Biochemist: The target is competence protein ComFB from Alicyclobacillus: MPIVNVTEQLATQLLQDSEIYDLLKCKCEQCISDVLAMALNRLPARYVTTDTGRVFVNASYYLHPQLQSDIVTELTRSALQVSSHPHHAQQPKVADTP

The starting antibody Fv, numbered sequentially along each chain, is: VH: QVQLVQSGAEVKKPGASVKVSCKASGYTNTGYSINWVRQAPGQGLEWMGWIVPLFDYANYAQKVQGRVTMTADTSTSTAYMDLRSLRSDDTAVYYCAREELWSKVSGMHVWGQGTTVTVSS VL: DIVMTQTPLSLSVTPGQPASISCKSSQSFVNSNGIIRLYWYLQKPGQPPQLLIYKLSNRASGVPDRFSGSGSGTDFTLKISRVEAEDVGIYYCMQTLQSPFTFGQGTKVEIK

Structural biologist: All structures and binding effects here are computed predictions rather than measurements.

Biochemist: What does light-chain R37->I do in CDR-L1?

Structural biologist: It is predicted to weaken binding greatly. The arginine forms salt bridges with target E19 and D22, hydrogen-bonds to the S18 backbone and lies against Y21 and K27. With isoleucine, no reliable pose emerges, plausibly because a hydrocarbon cannot pair with those acids.

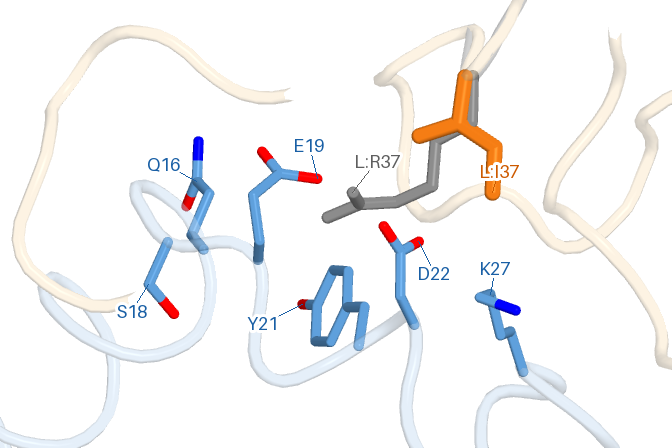
Light-chain R37->I overlaid on the earlier pose, with the old side chain gray, the new one orange and target residues including E19 and D22 blue. Here and below, any dashes link polar atoms that lie close in one sampled model; the text goes by what most predictions agree on, which may be fewer bonds.

Biochemist: And heavy-chain F55->H, in CDR-H2?

Structural biologist: Predicted affinity falls sharply. Phenylalanine rests on a target helix at T76, R77 and L80. The histidine variant cannot be placed with confidence, but a smaller, more polar ring probably covers that surface poorly.

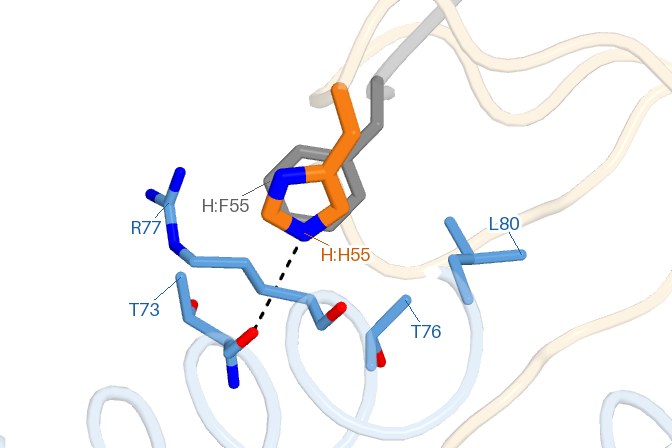
Heavy-chain F55->H beside target T76, R77 and L80.

Biochemist: How does light-chain S99->T fare in CDR-L3?

Structural biologist: It is predicted to destabilize the complex. Serine sits against target K25. Threonine adds only a methyl group, and its binding arrangement is uncertain, so the contacts leave this loss unexplained.

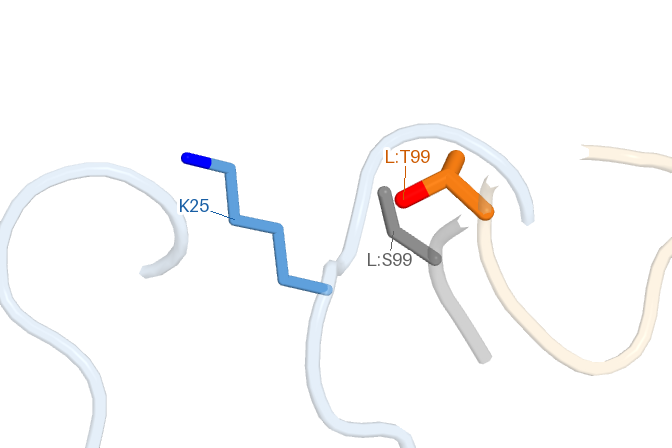
Light-chain S99->T near target K25.

Biochemist: What about heavy-chain F55->W?

Structural biologist: Binding is predicted to weaken greatly, and there is no dependable pose to inspect. Tryptophan is aromatic too, but its larger ring system may not fit where phenylalanine meets target T76, R77 and L80.

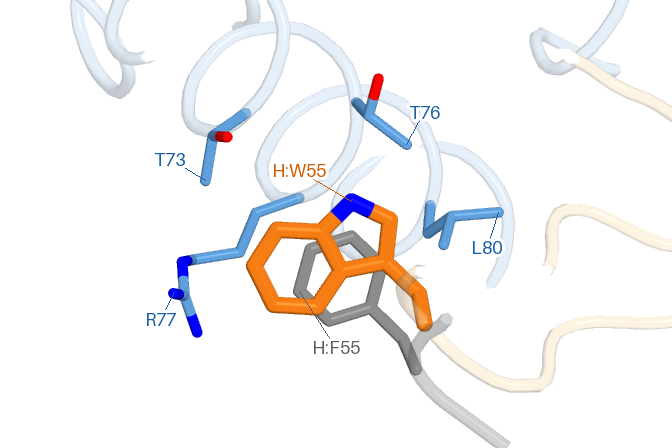
Heavy-chain F55->W with target T76, R77 and L80.

Biochemist: What happens with light-chain T96->D in CDR-L3?

Structural biologist: Predicted affinity falls. Threonine hydrogen-bonds to target D22, and its backbone to K27. The variant's placement is unresolved, but aspartate would trade a hydrogen-bond donor for a negative charge beside that target acid, a likely source of repulsion.

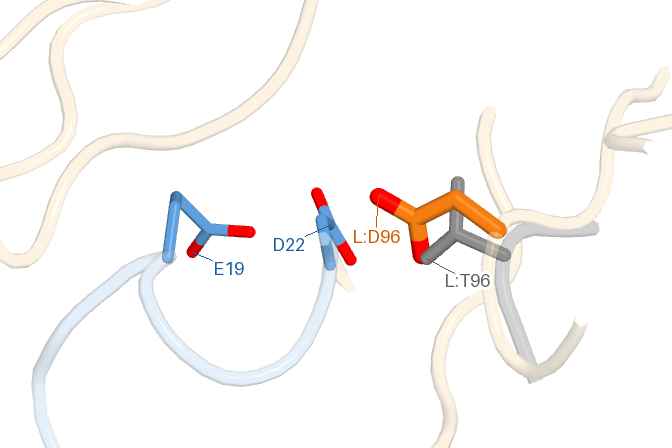
Light-chain T96->D overlaid on the earlier pose, near target E19 and D22.

Biochemist: And heavy-chain W102->V, in CDR-H3?

Structural biologist: This is predicted to strengthen binding, and the variant displaces the starting design as the incumbent, the best so far. Tryptophan contacts target I20 and V72 and hydrogen-bonds to T76. Valine gives up that bond, keeps the hydrophobic contacts and adds target L14.

Elsewhere, light-chain R37 and K55 gain hydrogen bonds to the target backbone at Q16 and D17, respectively. Heavy-chain L101 loses its backbone bond to target I20, heavy-chain K104 its packing against target D17, and light-chain T96 its backbone bond to target K27. The smaller side chain may let the loops settle more favorably overall.

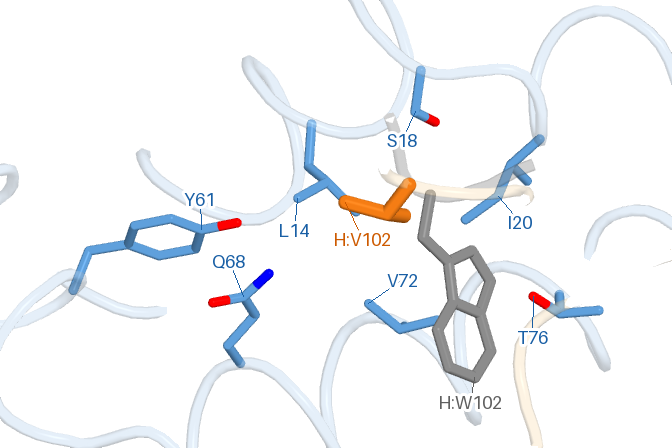
Heavy-chain W102->V among target L14, I20, V72 and T76.

Biochemist: With that valine in place, what does heavy-chain F55->Y do?

Structural biologist: It is predicted to weaken binding. Tyrosine preserves the contacts with target T76, R77 and L80 and adds a hydrogen bond to the T73 backbone, so contacts alone don't explain the result. Perhaps stripping water from the hydroxyl costs more than the bond repays.

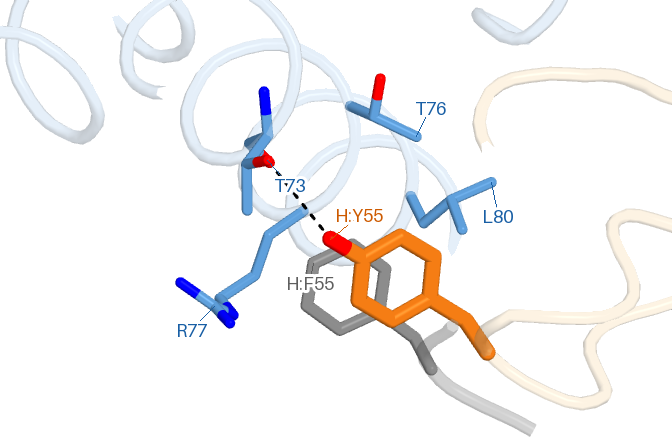
Heavy-chain F55->Y alongside target T73, T76, R77 and L80.

Biochemist: How about heavy-chain V52->T, in the same loop?

Structural biologist: Predicted affinity drops steeply. Valine nestles against target L23 and L80. Threonine has nearly the same shape, yet gives no trustworthy pose, which suggests that a hydroxyl is poorly tolerated against those leucines.

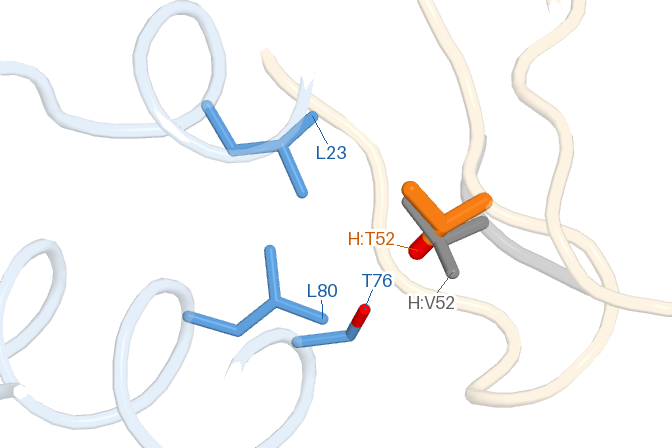
Heavy-chain V52->T near target L23, T76 and L80.

Biochemist: And heavy-chain Y57->N, also in CDR-H2?

Structural biologist: Predicted affinity is about the same, and the incumbent stays. Asparagine still touches target L80 but lacks tyrosine's hydrogen bond to S84, while heavy-chain V102 loses contact with target L14. Neither the ring nor that bond appears essential.

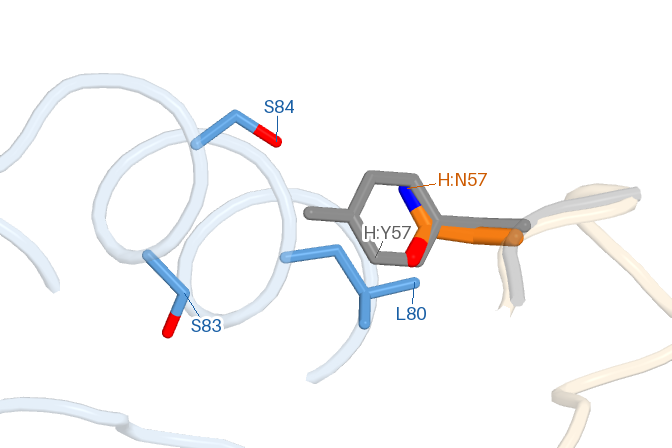
Heavy-chain Y57->N with target L80, S83 and S84.

Biochemist: What comes of light-chain T96->L?

Structural biologist: It is predicted to destabilize the complex severely. In the incumbent, threonine touches target D22 and hydrogen-bonds to it; with leucine, the pose is uncertain. Neither leucine nor aspartate supplies threonine's small hydroxyl, which could account for both losses.

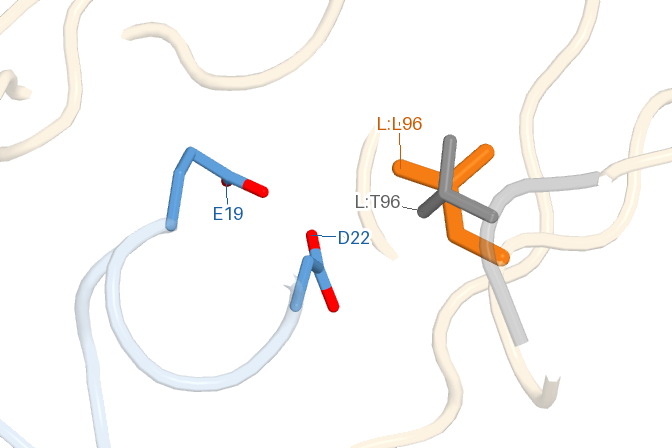
Light-chain T96->L beside target E19 and D22.

Biochemist: What about light-chain N31->P in CDR-L1?

Structural biologist: Predicted binding is essentially unchanged, so the replacement is not kept. Asparagine only grazes target Y21, and proline makes no consistent contact, so there seems to be little at stake here.

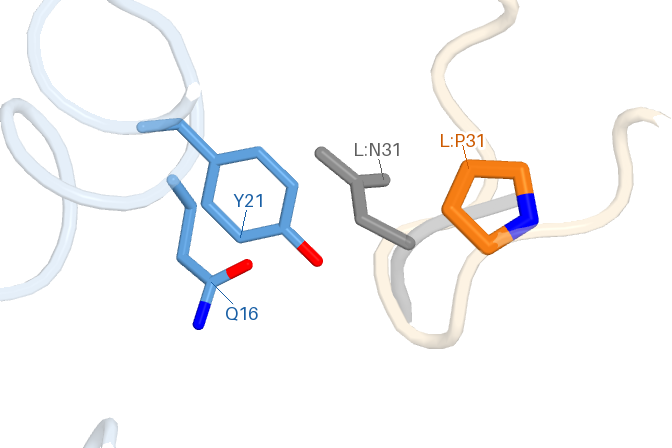
Light-chain N31->P near target Q16 and Y21.

Biochemist: How do light-chain R37->M and L97->V fare together?

Structural biologist: The pair is predicted to weaken binding greatly. The incumbent's arginine pairs with target E19 and D22 and bonds to the Q16 and S18 backbone, while light-chain L97, in CDR-L3, bonds to target K27 through its own backbone. The variant has no reliable placement. Losing arginine's charge is a plausible cause, but the replacements cannot be judged separately.

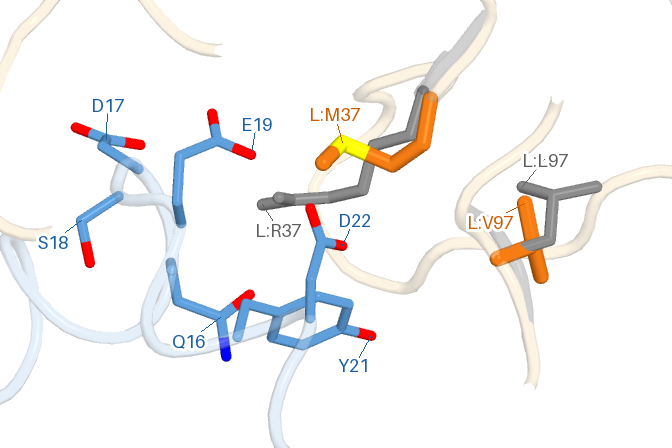
Light-chain R37->M and L97->V overlaid on the earlier pose, with target Q16, S18, E19 and D22.

Biochemist: And heavy-chain G31->H, in CDR-H1, with light-chain S99->I?

Structural biologist: Predicted affinity rises sharply, and both enter the incumbent. Neither old residue has a steady target contact in the preceding design. Histidine now reaches target V72 and hydrogen-bonds to T73, while isoleucine brushes target D22, L23, L24 and K25. Heavy-chain V102 loses its contact with target L14. Extending the interface where glycine has no side chain could explain the gain, though neither replacement can be credited alone.

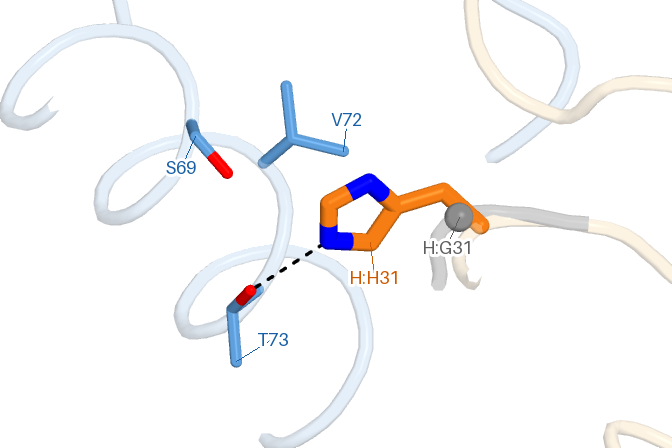
Heavy-chain G31->H beside target S69, V72 and T73.

Biochemist: What does light-chain R37->A do on that background?

Structural biologist: It is predicted to destabilize the complex greatly. Here arginine forms a salt bridge with target D22, bonds to the Q16 and S18 backbone and leans on Y21. Alanine yields no confident arrangement, presumably because a methyl group has neither the reach nor the polarity.

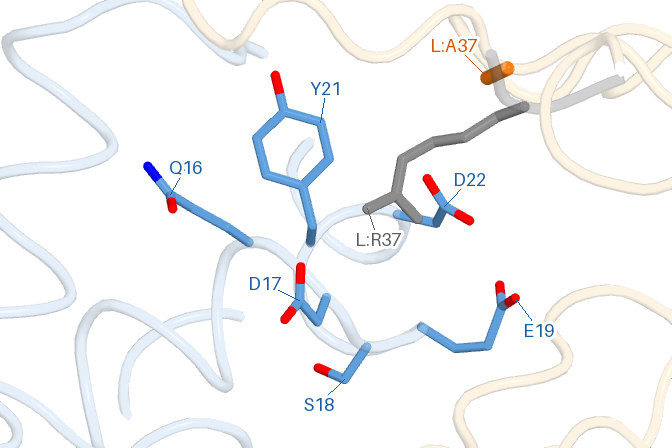
Light-chain R37->A among target Q16, S18, Y21 and D22.

Biochemist: What about heavy-chain S106->L, in CDR-H3, with light-chain R37->N?

Structural biologist: Predicted affinity falls a long way. Leucine touches target S18 and E19 but loses serine's hydrogen bond to E19. Asparagine hydrogen-bonds to target D22, without arginine's salt bridge or backbone bonds.

Light-chain N33 and K55 also lose their bonds to the target backbone, and light-chain I35 leaves target D17. New contacts, from heavy-chain G107 to target E19 and from light-chain S32 and T96 to target E29 and K27, apparently fail to compensate. Either replacement could contribute.

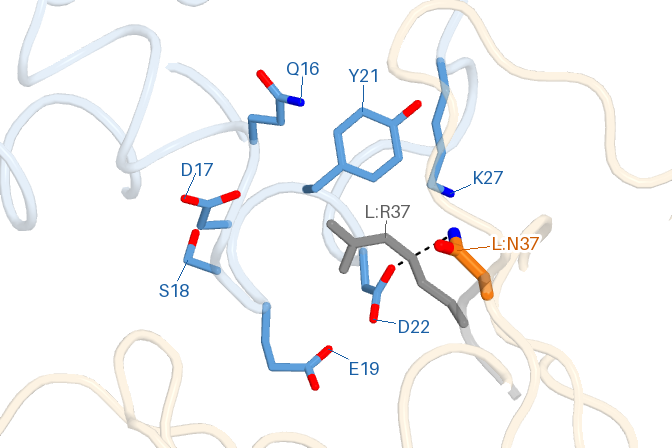
Light-chain R37->N with target Q16, S18, E19 and D22.

Biochemist: How does heavy-chain E99->V fare in CDR-H3?

Structural biologist: It is predicted to stabilize the complex and joins the incumbent. Glutamate holds a negative charge close to target E19 and D22. Valine keeps the contact with E19 without that charge, probably relieving repulsion. Heavy-chain H31 also picks up a contact with target S69.

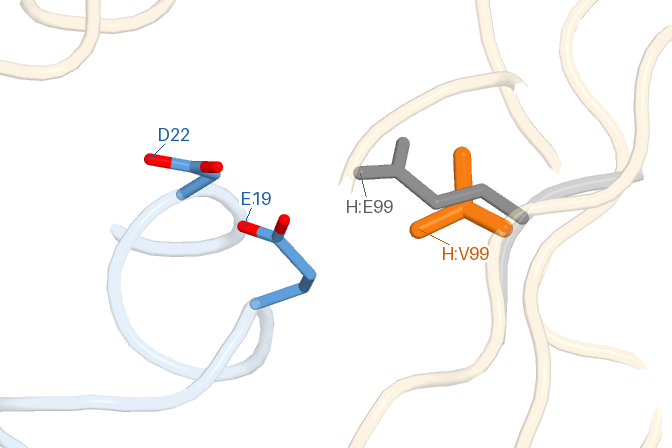
Heavy-chain E99->V near target E19 and D22.

Biochemist: And heavy-chain S106->L by itself?

Structural biologist: Binding is predicted to weaken. Serine sits against target E19 and hydrogen-bonds to it, whereas leucine only skims it. Light-chain I35 also loses contact with target D17. That acid seems better served here by a small hydroxyl than by hydrophobic bulk.

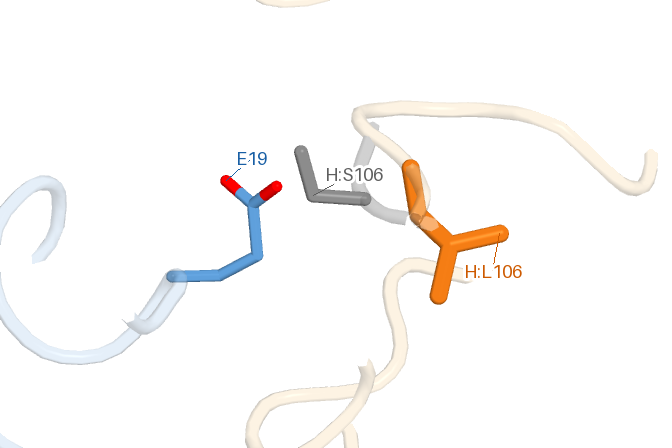
Heavy-chain S106->L beside target E19.

Biochemist: What does heavy-chain H109->G do in CDR-H3?

Structural biologist: Predicted affinity holds roughly level, and the incumbent remains. Neither residue makes a persistent target contact, which fits the lack of effect.

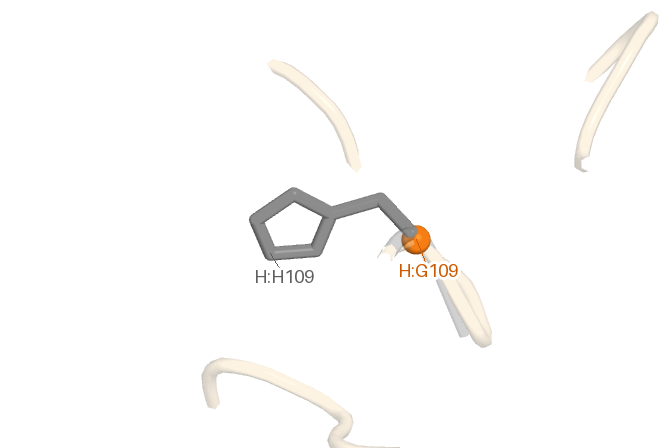
Heavy-chain H109->G, with no target residue close enough to show.

Biochemist: Which design is best overall?

Structural biologist: The one carrying heavy-chain G31->H, E99->V and W102->V with light-chain S99->I. It is predicted to bind far more strongly than the start, and its interface is modelled with confidence.

Its sequence is: VH: QVQLVQSGAEVKKPGASVKVSCKASGYTNTHYSINWVRQAPGQGLEWMGWIVPLFDYANYAQKVQGRVTMTADTSTSTAYMDLRSLRSDDTAVYYCARVELVSKVSGMHVWGQGTTVTVSS VL: DIVMTQTPLSLSVTPGQPASISCKSSQSFVNSNGIIRLYWYLQKPGQPPQLLIYKLSNRASGVPDRFSGSGSGTDFTLKISRVEAEDVGIYYCMQTLQIPFTFGQGTKVEIK

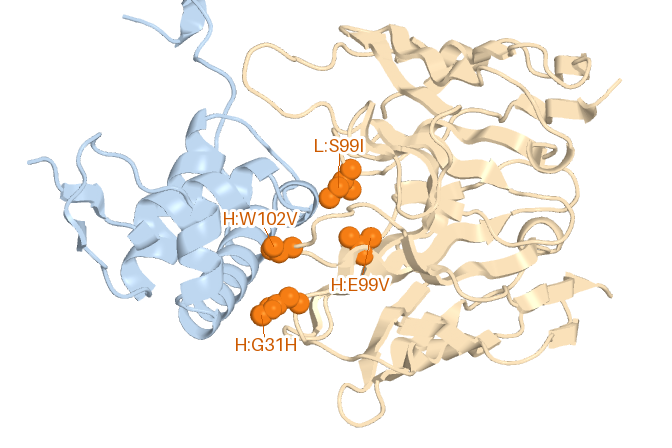
The final complex, with the target pale blue, the binder pale orange and side chains that differ from the start as orange spheres.

Biochemist: So what does this target want from a binder?

Structural biologist: Around target E19 and D22, the predictions favor positive charge and hydrogen-bond donors: arginine at light-chain 37, and small hydroxyl-bearing residues at light-chain 96 and heavy-chain 106. Nearby, at heavy-chain 99, they prefer neutral valine to glutamate.

On the helical surface around target L23, V72, T76 and L80, they favor well-fitted hydrophobic side chains: heavy-chain V52, F55 and the compact V102. Heavy-chain W50 and L101 also contact this surface, though no variant tests them. Heavy-chain H31, reaching target T73, and light-chain I99, beside target K25, are favored as a pair. Heavy-chain 57 and 109 and light-chain 31 each tolerate the replacement tried.

The predictions argue against placing acids near the target's acidic pair, removing the arginine or hydroxyls that engage it, adding polarity at heavy-chain 52, or changing the size or polarity of the ring at heavy-chain 55.